Side-chain changes in an antibody Fv against YoeB

The starting design is an antibody Fv for which modelling finds no reliable placement on its target, the endoribonuclease YoeB from Bacilli. All structures and binding outcomes here come from computation, and none has been measured.

Target sequence: MSVWKVRAHRVIRKEHIPLLEKAGLKKDFDEIVEALKENPFANIRRQEKLSPKSRGLYSMRINNKHRVVYSINKKDKEVTIFAAWSHYEKNMPKS

Starting design: VH: QVQLVQSGAEVKKPGASVKVSCKASGYIFTDYYIDWMRQAPGQGLEWMGWIQTELGASTYADKFQGRVTFTLDTSISTAYMELSRLRSDDTAVYYCARDESPDDLSVFDYWGQGTLVTVSS VL: DVVMTQSPLSLPVTLGQPASISCRSSQSLLDSFGRNLLHWYLQKPGQSPQLLIYLASNRASGVPDRFSGSGSGTDFTLKISRVEAEDVGVYYCMQDLTSPDTFGQGTKLEIK

In silico complex, binder last:
């Protein structure tokens, strides 16, 4: 259908991706990115809207431990990834 | 009109600490990260890390981990870099720079004038 | 750490002539979105560095169009179509792919 632009906070490429590679989880991350490009509203990988809902943040699971946390901008058809590893929640936007 | 003004030159002995200030003006301080770089005499640029000015979270290059601390005083739009246990090879000009981030790219669009720190016995 | 290697390290140029500076990285600088995370800075004599090119090929605000960047992956080039006296200084490439951010050694451009 529509193709969404997927962007990521700099810590994703600089810190989280190397960690995901060492853990053997890079392919799971890449699959989530491809799914977000196609449809960021897809109900896959235990997608959920995070609390508090006013933050506008969603997640999809990489595995039982790690998840991709992102926001959706419908107007610009853009997804922004803020986390893919548990120690970097501090880089998430505030409402 | 964007300006970063750093504190003056310092002379330190080995083993001491130095704290360099970087006062920002002409923009909303908490909208941009601050990065710190240094340049030893006759040498190239070396990245030391950044601080997120809204949240105060820092990332340090591994080389400086444990010796450098970035802090803020947002009430006066000022960032600080403190480097401890100084050695002679820490002699350098230290720069702060505004990180033109919307979270993605680390590009430094405005730089402070630099602060020479000389470490000598 | 990603090592950035520049050549030449010293570049004497006649006014009005073209100049070319090479930057090579120890690993590809392409991100997951197909962008080359490579930026160029110029440090004029006695001044702080200034941003010249970002994402390999985009000129920063106020940079004359005689400056251009190109390349992909591990090999990048900065070109000046006609060198002017104000272009004197040290040129640095910087990678923005992985932590820590790293700079090349610098290329000193001088008028001969």
């Amino acid at each position: 259908m529509s193709v969404w632009k997927v962007r990521a906070h700099r810590v994703i490429r600089k810190e989280h991706i190397p960690l995901l590679e060492k853990a053997g989880l890079k392919k799971d991350f890449d699959e989530i990115v491809e799914a977000l490009k196609e449809n960021p509203f897809a109900n896959i990988r235990r997608q959920e809207k995070l609390s508090p809902k006013s933050r506008g943040l969603y997640s999809m699971r990489i595995n039982n431990k790690h998840r991709v946390v992102y926001s959706i901008n419908k107007k610009d058809k853009e997804v922004t990834i803020f986390a893919a590893w548990s120690h970097y929640e501090k880089n998430m936007p505030k409402s | 009109q964007v300006q970063l003004v750093q504190s003056g030159a310092e002379v330190k002995k080995p083993g001491a600490s130095v704290k360099v200030s970087c006062k920002a003006s002409g923009y909303i301080f908490t909208d941009y990260y601050i990065d710190w770089m240094r340049q030893a005499p006759g040498q190239g640029l070396e990245w030391m890390g950044w601080i997120q000015t809204e949240l105060g979270a820092s990332t340090y290059a591994d080389k400086f981990q444990g010796r450098v601390t970035f802090t803020l005083d947002t009430s006066i739009s000022t960032a600080y870099m403190e480097l401890s246990r100084l050695r002679s090879d820490d002699t350098a000009v230290y720069y702060c720079a505004r990180d033109e981030s919307p979270d993605d790219l680390s590009v430094f669009d405005y730089w402070g004038q630099g602060t020479l720190v000389t470490v000598s016995s | 750490d990603v090592v950035m290697t520049q050549s030449p390290l010293s570049l004497p140029v006649t006014l009005g002539q073209p100049a070319s500076i090479s930057c090579r990285s120890s690993q590809s600088l392409l991100d997951s979105f197909g962008r080359n995370l490579l930026h160029w800075y110029l440090q004029k004599p006695g001044q702080s560095p200034q941003l010249l090119i970002y994402l390999a090929s985009n000129r920063a605000s106020g940079v004359p169009d005689r400056f251009s960047g190109s390349g992909s992956g591990t090999d990048f080039t900065l070109k000046i179509s006609r060198v002017e006296a104000e272009d004197v200084g040290v040129y640095y490439c910087m990678q923005d792919l992985t932590s820590p951010d790293t700079f090349g050694q610098g290329t000193k451009l001088e008028i001969k």

Numbering is sequential along each chain and follows no antibody scheme. Antibody residues are marked VH or VL, and unmarked residues belong to YoeB. Each design is made from, and compared with, the best so far, called the parent. Its changes carry forward only if it becomes the new parent.

Q: What happens with VH Ser106→Tyr in CDR-H3 and VL Ser99→Lys in CDR-L3, where neither serine has assignable contacts?

A: The pair is predicted to diminish binding. The Fv still lacks a reliable placement, so contacts cannot explain why.

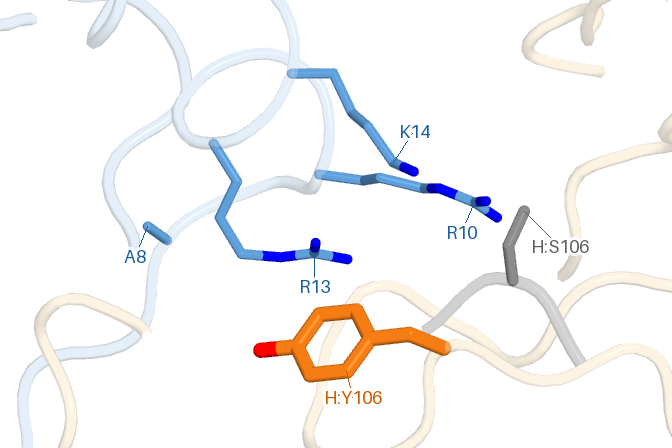
VH Ser106→Tyr is shown with Arg10, Arg13 and Lys14, the old side chain in gray, the new in orange and target residues in blue. In every panel, a dashed line is a polar contact in that particular model; the text follows the consensus of the predictions, so the two can differ.

Q: With the parent's contacts still undefined, how do the CDR-H3 changes VH Asp103→Ile and VH Ser106→Asn fare?

A: The modelled interface improves, and this design becomes the parent. The Fv now takes a definite position: VH Ile103 rests against His9 and forms a backbone-to-backbone hydrogen bond with Arg10, while VH Asn106 lies against Arg10. Either change, or both, could be responsible.

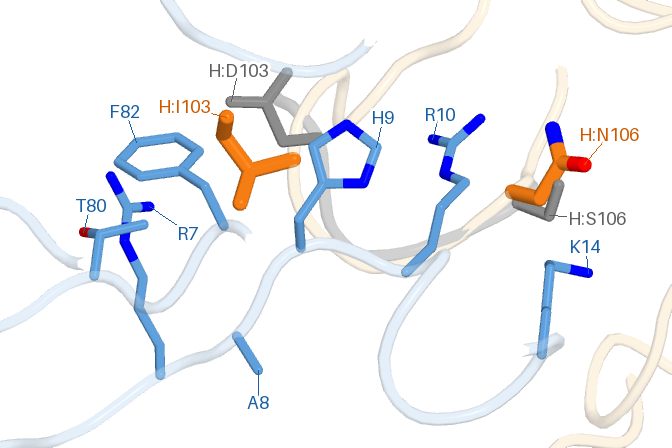
VH Asp103→Ile and VH Ser106→Asn appear with His9, Arg10 and nearby target residues.

Q: VH Trp50 in CDR-H2 lies against Arg10 and Lys14, and VH Asp99 in CDR-H3 forms a salt bridge with Arg10. What follows from VH Trp50→Gln and VH Asp99→Trp?

A: Predicted binding diminishes sharply, and the Fv can no longer be placed reliably. Arg10 loses both an aromatic surface and a countercharge, which probably removes an anchor.

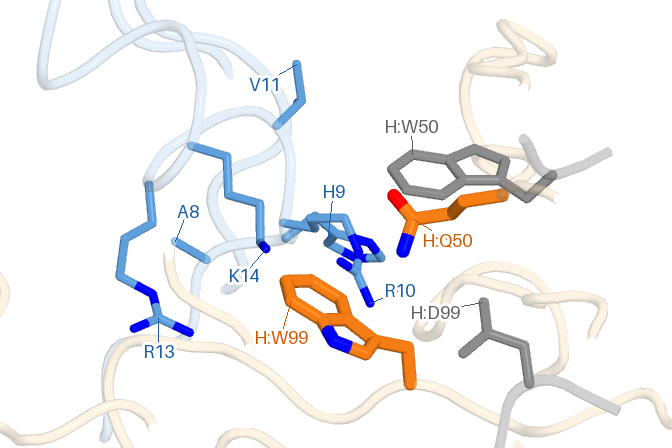
VH Trp50→Gln and VH Asp99→Trp are drawn with His9, Arg10 and Lys14.

Q: VH Asn106 touches Arg10, while VL Asp96 in CDR-L3 holds Arg13 and Lys14 through salt bridges and backbone hydrogen bonds. What about VH Asn106→Pro with VL Asp96→Ser?

A: The modelled interface deteriorates greatly, and the placement becomes uncertain. Serine cannot balance the two positive charges, and proline may distort CDR-H3.

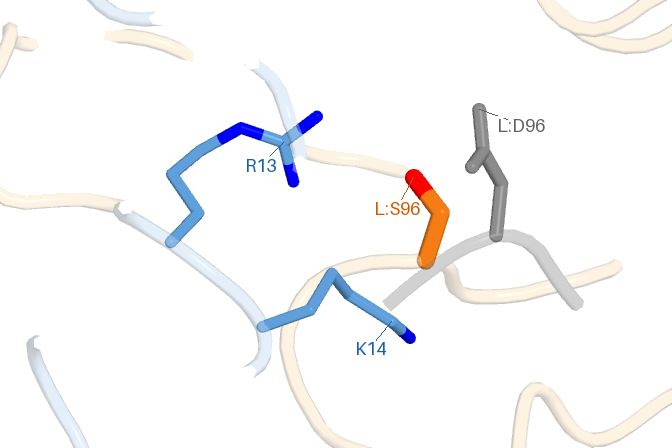
VL Asp96→Ser is shown beside Arg13 and Lys14.

Q: VH Trp50 contacts Arg10 and Lys14. VH Asp104 in CDR-H3 forms a salt bridge with Arg13 and backbone hydrogen bonds to Arg10 and Arg13. How do VH Trp50→Leu and VH Asp104→Ser compare?

A: They are predicted to diminish binding severely, leaving no dependable pose. Leucine may be too small to replace the indole ring, and serine gives up a charge suited to this basic patch.

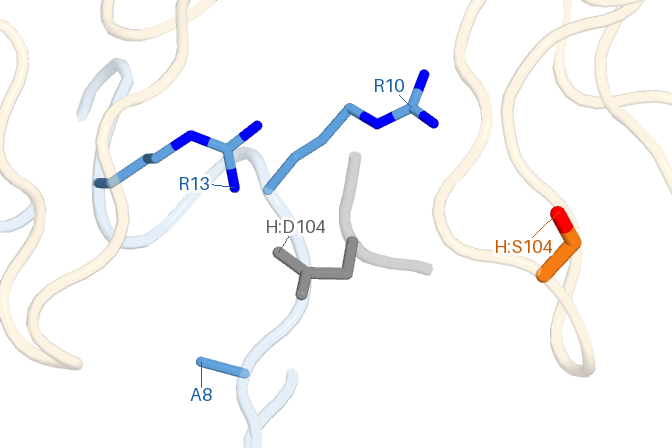
VH Asp104→Ser is laid onto the parent's pose near Ala8, Arg10 and Arg13.

Q: VH Gln52 in CDR-H2 only grazes Lys90. What does VH Gln52→Tyr do?

A: The modelled interface deteriorates. The tyrosine reaches Pro93, but VH Asp104 loses its backbone hydrogen bond to Arg10, perhaps a greater cost than the ring repays.

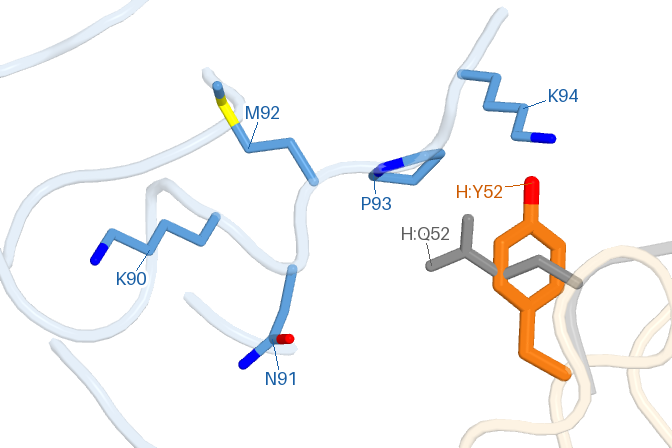
VH Gln52→Tyr appears with the target stretch from Lys90 to Lys94.

Q: VH Leu55 in CDR-H2 leans on Lys94. What is the effect of VH Leu55→Ala?

A: Predicted binding is essentially unchanged, and the parent keeps its leucine. Alanine still touches Lys94, suggesting that the longer side chain adds little in this pose.

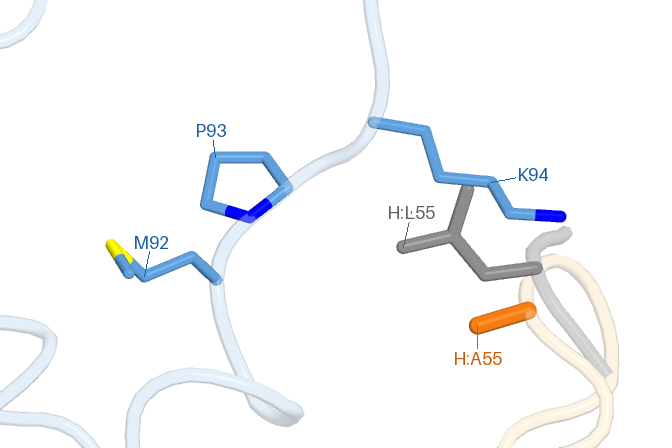
VH Leu55→Ala is drawn with Met92, Pro93 and Lys94.

Q: VH Tyr33 in CDR-H1 hydrogen-bonds to His9 and rests on Arg10, while VH Glu54 in CDR-H2 brushes Lys94. What comes of VH Tyr33→Asp and VH Glu54→Ile?

A: Together they are predicted to boost binding greatly, giving a new parent with a shifted pose. VH Asp33 keeps a hydrogen bond to His9 and adds a salt bridge to Arg10, and VH Ile54 settles against Leu57 and Phe82. VH Trp50 and VH Gln52 now contact His9, the latter also bonding to the Phe82 backbone. Charge pairing and hydrophobic packing plausibly outweigh the lost contacts of VH Ile103 with His9, VH Asp104 with Arg10 and VL Leu37 with Arg13.

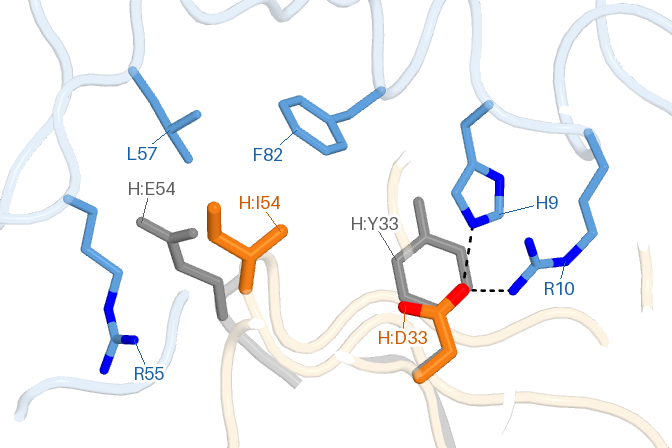
VH Tyr33→Asp and VH Glu54→Ile appear with His9, Arg10, Leu57 and Phe82, the old binder laid onto the new pose.

Q: VH Asp99 pairs with Arg10, and VH Pro102 in CDR-H3 just reaches Arg7 and Thr80. How does a design with VH Asp99→Phe and VH Pro102→Asn fare?

A: Its modelled interface deteriorates markedly. VH Asn102 meets Arg7, and VH Phe99 touches Arg10 without offsetting its charge. Although VH Asp35 gains a salt bridge to Arg10, VH Asp104 loses its bonds to Arg13 and VH Leu105 its backbone bond to Arg10, suggesting a poorly seated CDR-H3.

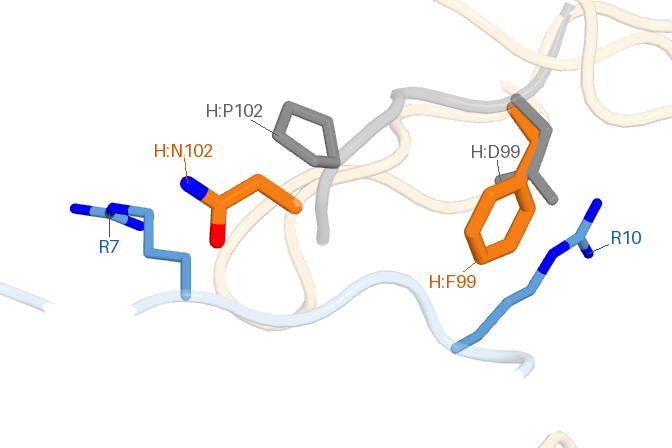
VH Asp99→Phe and VH Pro102→Asn appear with Arg7 and Arg10, the old binder laid onto the new pose.

Q: VH Asn106 lies against Arg10 and hydrogen-bonds to Lys14. What does VH Asn106→Ser do?

A: This return to the starting residue is predicted to boost binding, and it carries forward. Serine hydrogen-bonds to both Arg10 and Lys14, probably because its short side chain fits well beside them. VH Asp35 gains a salt bridge to Arg10 and VH Thr53 a backbone bond to Arg55, while VH Leu105 loses its bond to Arg10.

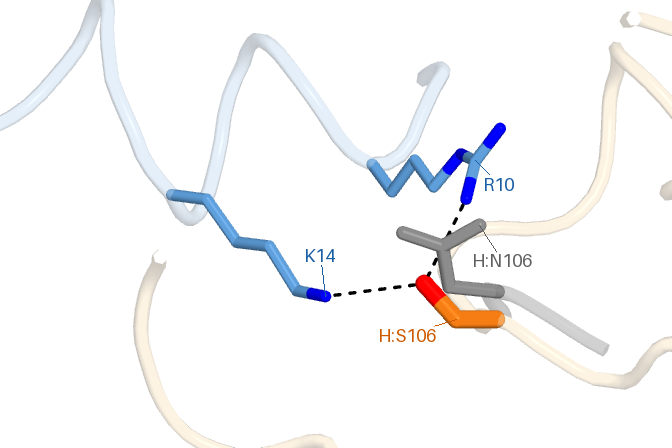
VH Asn106→Ser is shown with Arg10 and Lys14.

Q: VH Trp50 now spans His9, Arg10, Val11 and Lys14, while VH Leu105 in CDR-H3 skims Arg10 and Arg13. What happens with VH Trp50→Ser and VH Leu105→Asp?

A: Predicted binding diminishes steeply. VH Ser50 makes no lasting contact, VH Asp105 hardly reaches Arg10, and VH Ser106 loses its bond to Arg10. Removing the broad ring likely leaves a gap.

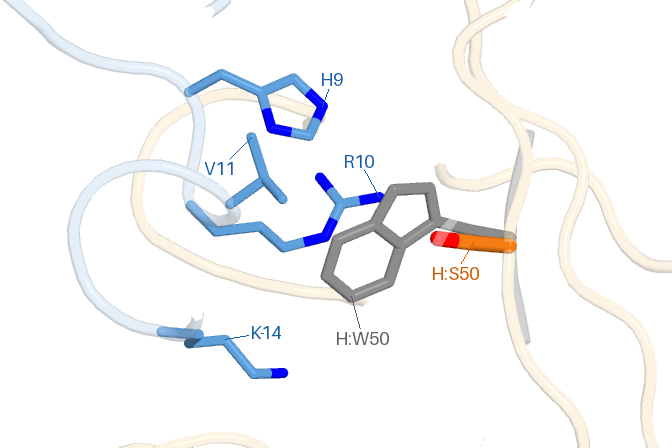
VH Trp50→Ser is drawn with His9, Arg10, Val11 and Lys14.

Q: VH Gln52 touches His9 and bonds to the Phe82 backbone, and VH Asp99 pairs with Arg10. What about VH Gln52→Phe with VH Asp99→Phe?

A: The modelled interface deteriorates badly. VH Phe52 contacts His9, Val11 and Tyr88, and VH Phe99 rests on Arg10, but the hydrogen bond and salt bridge are gone. Extra packing seems a poor substitute for these polar partners.

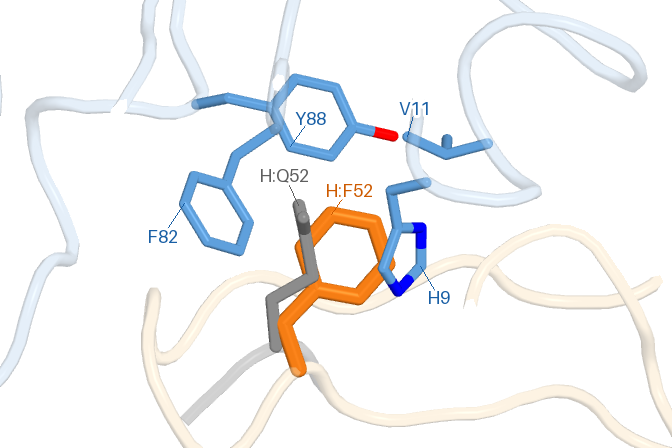
VH Gln52→Phe appears among His9, Val11, Phe82 and Tyr88.

Q: VH Thr59 in CDR-H2 touches Glu15, and VH Ser106 bonds to Arg10 and Lys14. What results from VH Thr59→Arg and VH Ser106→Glu?

A: They are predicted to diminish binding greatly, even though VH Arg59 forms a salt bridge with Glu15 and VH Glu106 pairs with Arg10 and Lys14. VH Trp50 loses its packing against Lys14, as does VH Asp99 against Arg10, so the longer side chains may crowd their neighbours.

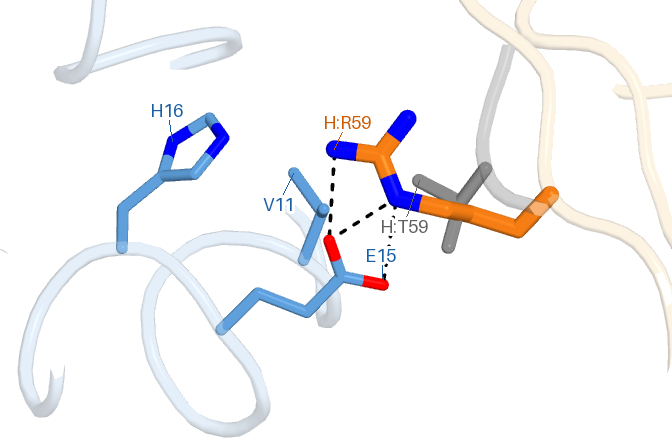
VH Thr59→Arg is shown with Val11, Glu15 and His16.

Q: VH Trp50 covers His9, Arg10, Val11 and Lys14, and the VH Asp104 backbone bonds to Arg13. How do VH Trp50→Ser and VH Asp104→Tyr fare?

A: The modelled interface deteriorates sharply. VH Tyr104 keeps the backbone bond and lies against Arg13, but VH Ser50 again has no steady partner. The missing indole is the likelier cause, though it is not tested alone.

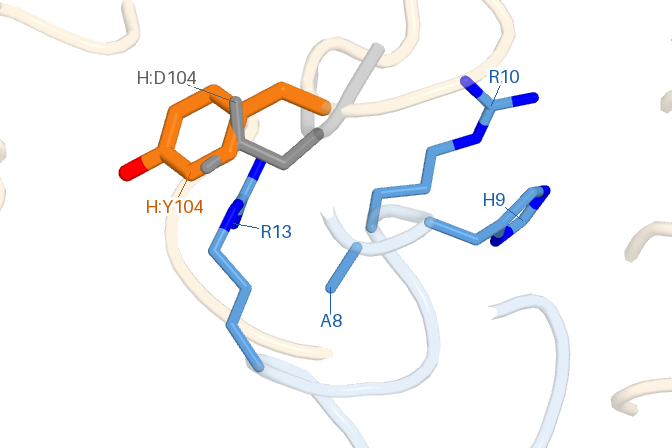
VH Asp104→Tyr is drawn with Ala8, His9, Arg10 and Arg13.

Q: VH Gln52 engages His9 and the Phe82 backbone, and VH Leu55 now nestles against Phe82, Tyr88 and Met92. What follows from VH Gln52→His and VH Leu55→Val?

A: Binding is predicted to diminish substantially. Histidine contacts His9, Phe82 and Tyr88, hydrogen-bonding to Tyr88 instead of Phe82. Valine misses Met92, and VH Ile54 leaves Leu57, suggesting that CDR-H2 fits the hydrophobic patch more loosely.

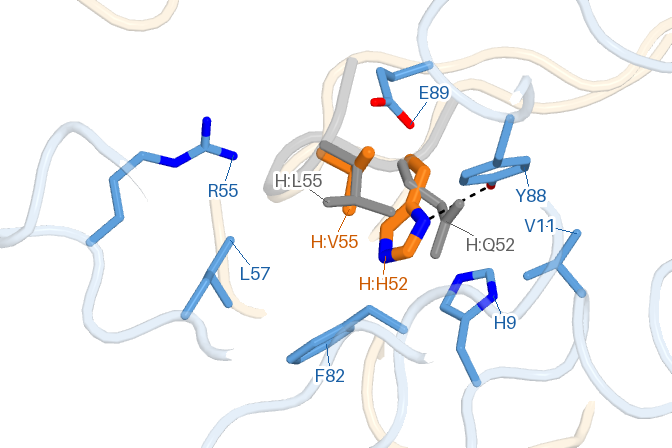
VH Gln52→His and VH Leu55→Val appear with His9, Leu57, Phe82 and Tyr88.

Q: VH Asp99 forms a salt bridge with Arg10, and VH Ser106 bonds to Arg10 and Lys14. What do VH Asp99→Asn and VH Ser106→Gln do?

A: The modelled interface deteriorates. VH Asn99 still touches Arg10 but has no charge to offer, and VH Gln106 finds no stable contact. Either loss could account for the result.

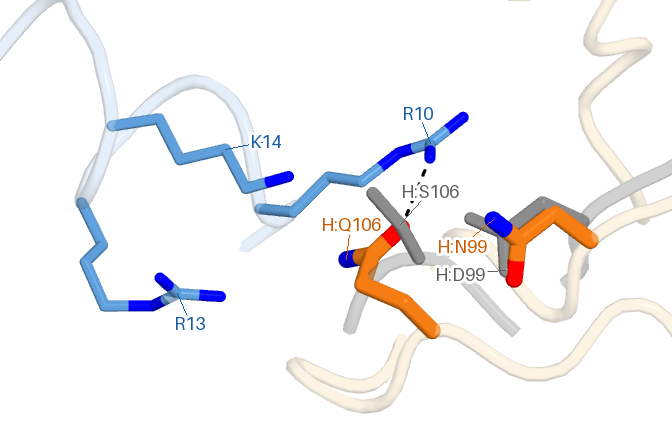
VH Asp99→Asn and VH Ser106→Gln are shown with Arg10, Arg13 and Lys14.

Q: VH Ile54 sits on Leu57 and Phe82 with its backbone bonded to Arg55, and the VH Asp104 backbone bonds to Arg13. How do VH Ile54→Tyr and VH Asp104→Phe compare?

A: They are predicted to diminish binding. Both new residues keep these contacts and add others, so their own interactions do not explain the result. The rings may displace neighbours, since VH Thr53 loses its bond to Arg55, VH Pro102 its packing with Arg7, and framework VH Thr74 its packing with Pro93.

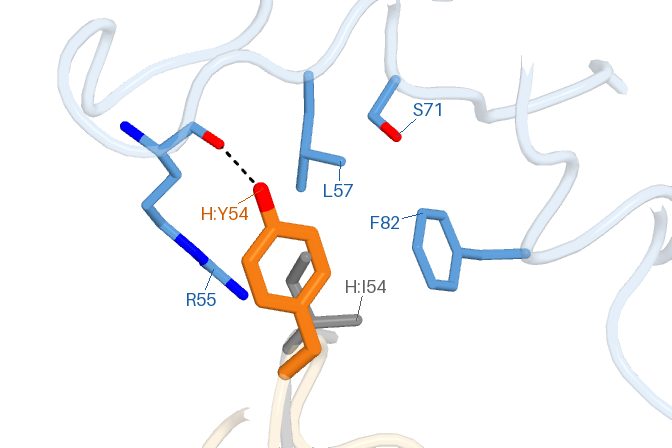
VH Ile54→Tyr is drawn with Arg55, Leu57 and Phe82.

Q: VH Pro102 rests against Arg7 and Thr80, and VH Ser106 bonds to Arg10 and Lys14. What happens with VH Pro102→Glu and VH Ser106→Glu?

A: The modelled interface deteriorates. VH Glu102 pairs with Arg7 and VH Glu106 with Lys14, but VL Asp96 loses its salt bridges to Arg13 and Lys14. The added acids may disrupt a charge network already in place.

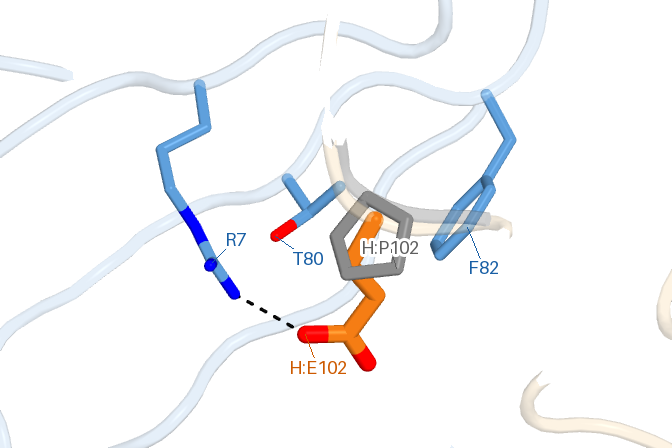
VH Pro102→Glu appears with Arg7, Thr80 and Phe82.

The best design overall carries VH Tyr33→Asp, VH Glu54→Ile and VH Asp103→Ile, with VH Ser106 restored. It has a confidently modelled interface and is predicted to bind far better than the start.

Its sequence: VH: QVQLVQSGAEVKKPGASVKVSCKASGYIFTDYDIDWMRQAPGQGLEWMGWIQTILGASTYADKFQGRVTFTLDTSISTAYMELSRLRSDDTAVYYCARDESPIDLSVFDYWGQGTLVTVSS VL: DVVMTQSPLSLPVTLGQPASISCRSSQSLLDSFGRNLLHWYLQKPGQSPQLLIYLASNRASGVPDRFSGSGSGTDFTLKISRVEAEDVGVYYCMQDLTSPDTFGQGTKLEIK

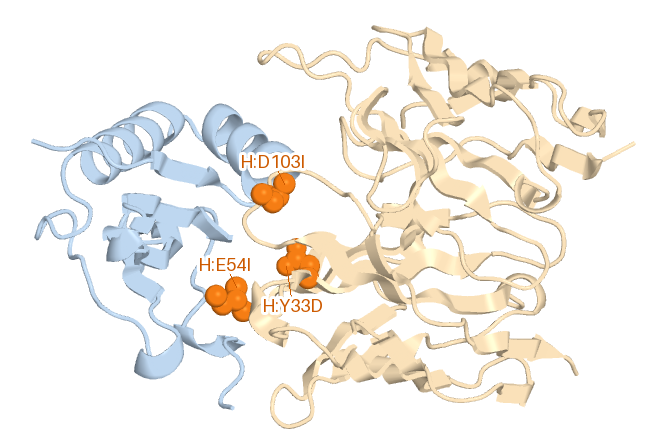
The whole complex shows YoeB in pale blue and the Fv in pale orange, with side chains that differ from the start as orange spheres.

The predictions favor a binder that surrounds YoeB's basic helix with short acidic side chains: VH Asp33, VH Asp35 and VH Asp99 for Arg10, VL Asp96 for Arg13 and Lys14, and VL Asp101 for Lys14. Alongside them belong the broad ring of VH Trp50 and the small hydroxyl side chain of VH Ser106. A second patch, formed by Leu57, Phe82, Tyr88 and Met92, suits the aliphatic VH Ile54 and VH Leu55, with the amide of VH Gln52 bonding to the Phe82 backbone. VH Ile103 is retained but has no clear contact in the final pose.

Most changes come in pairs, so individual blame is uncertain. Still, the predictions argue against shrinking VH Trp50, removing the charge from VH Asp99 or VL Asp96, putting a ring in place of VH Gln52, or enlarging VH Ser106. They favor keeping this close fit over adding salt bridges or bulk that displace existing contacts.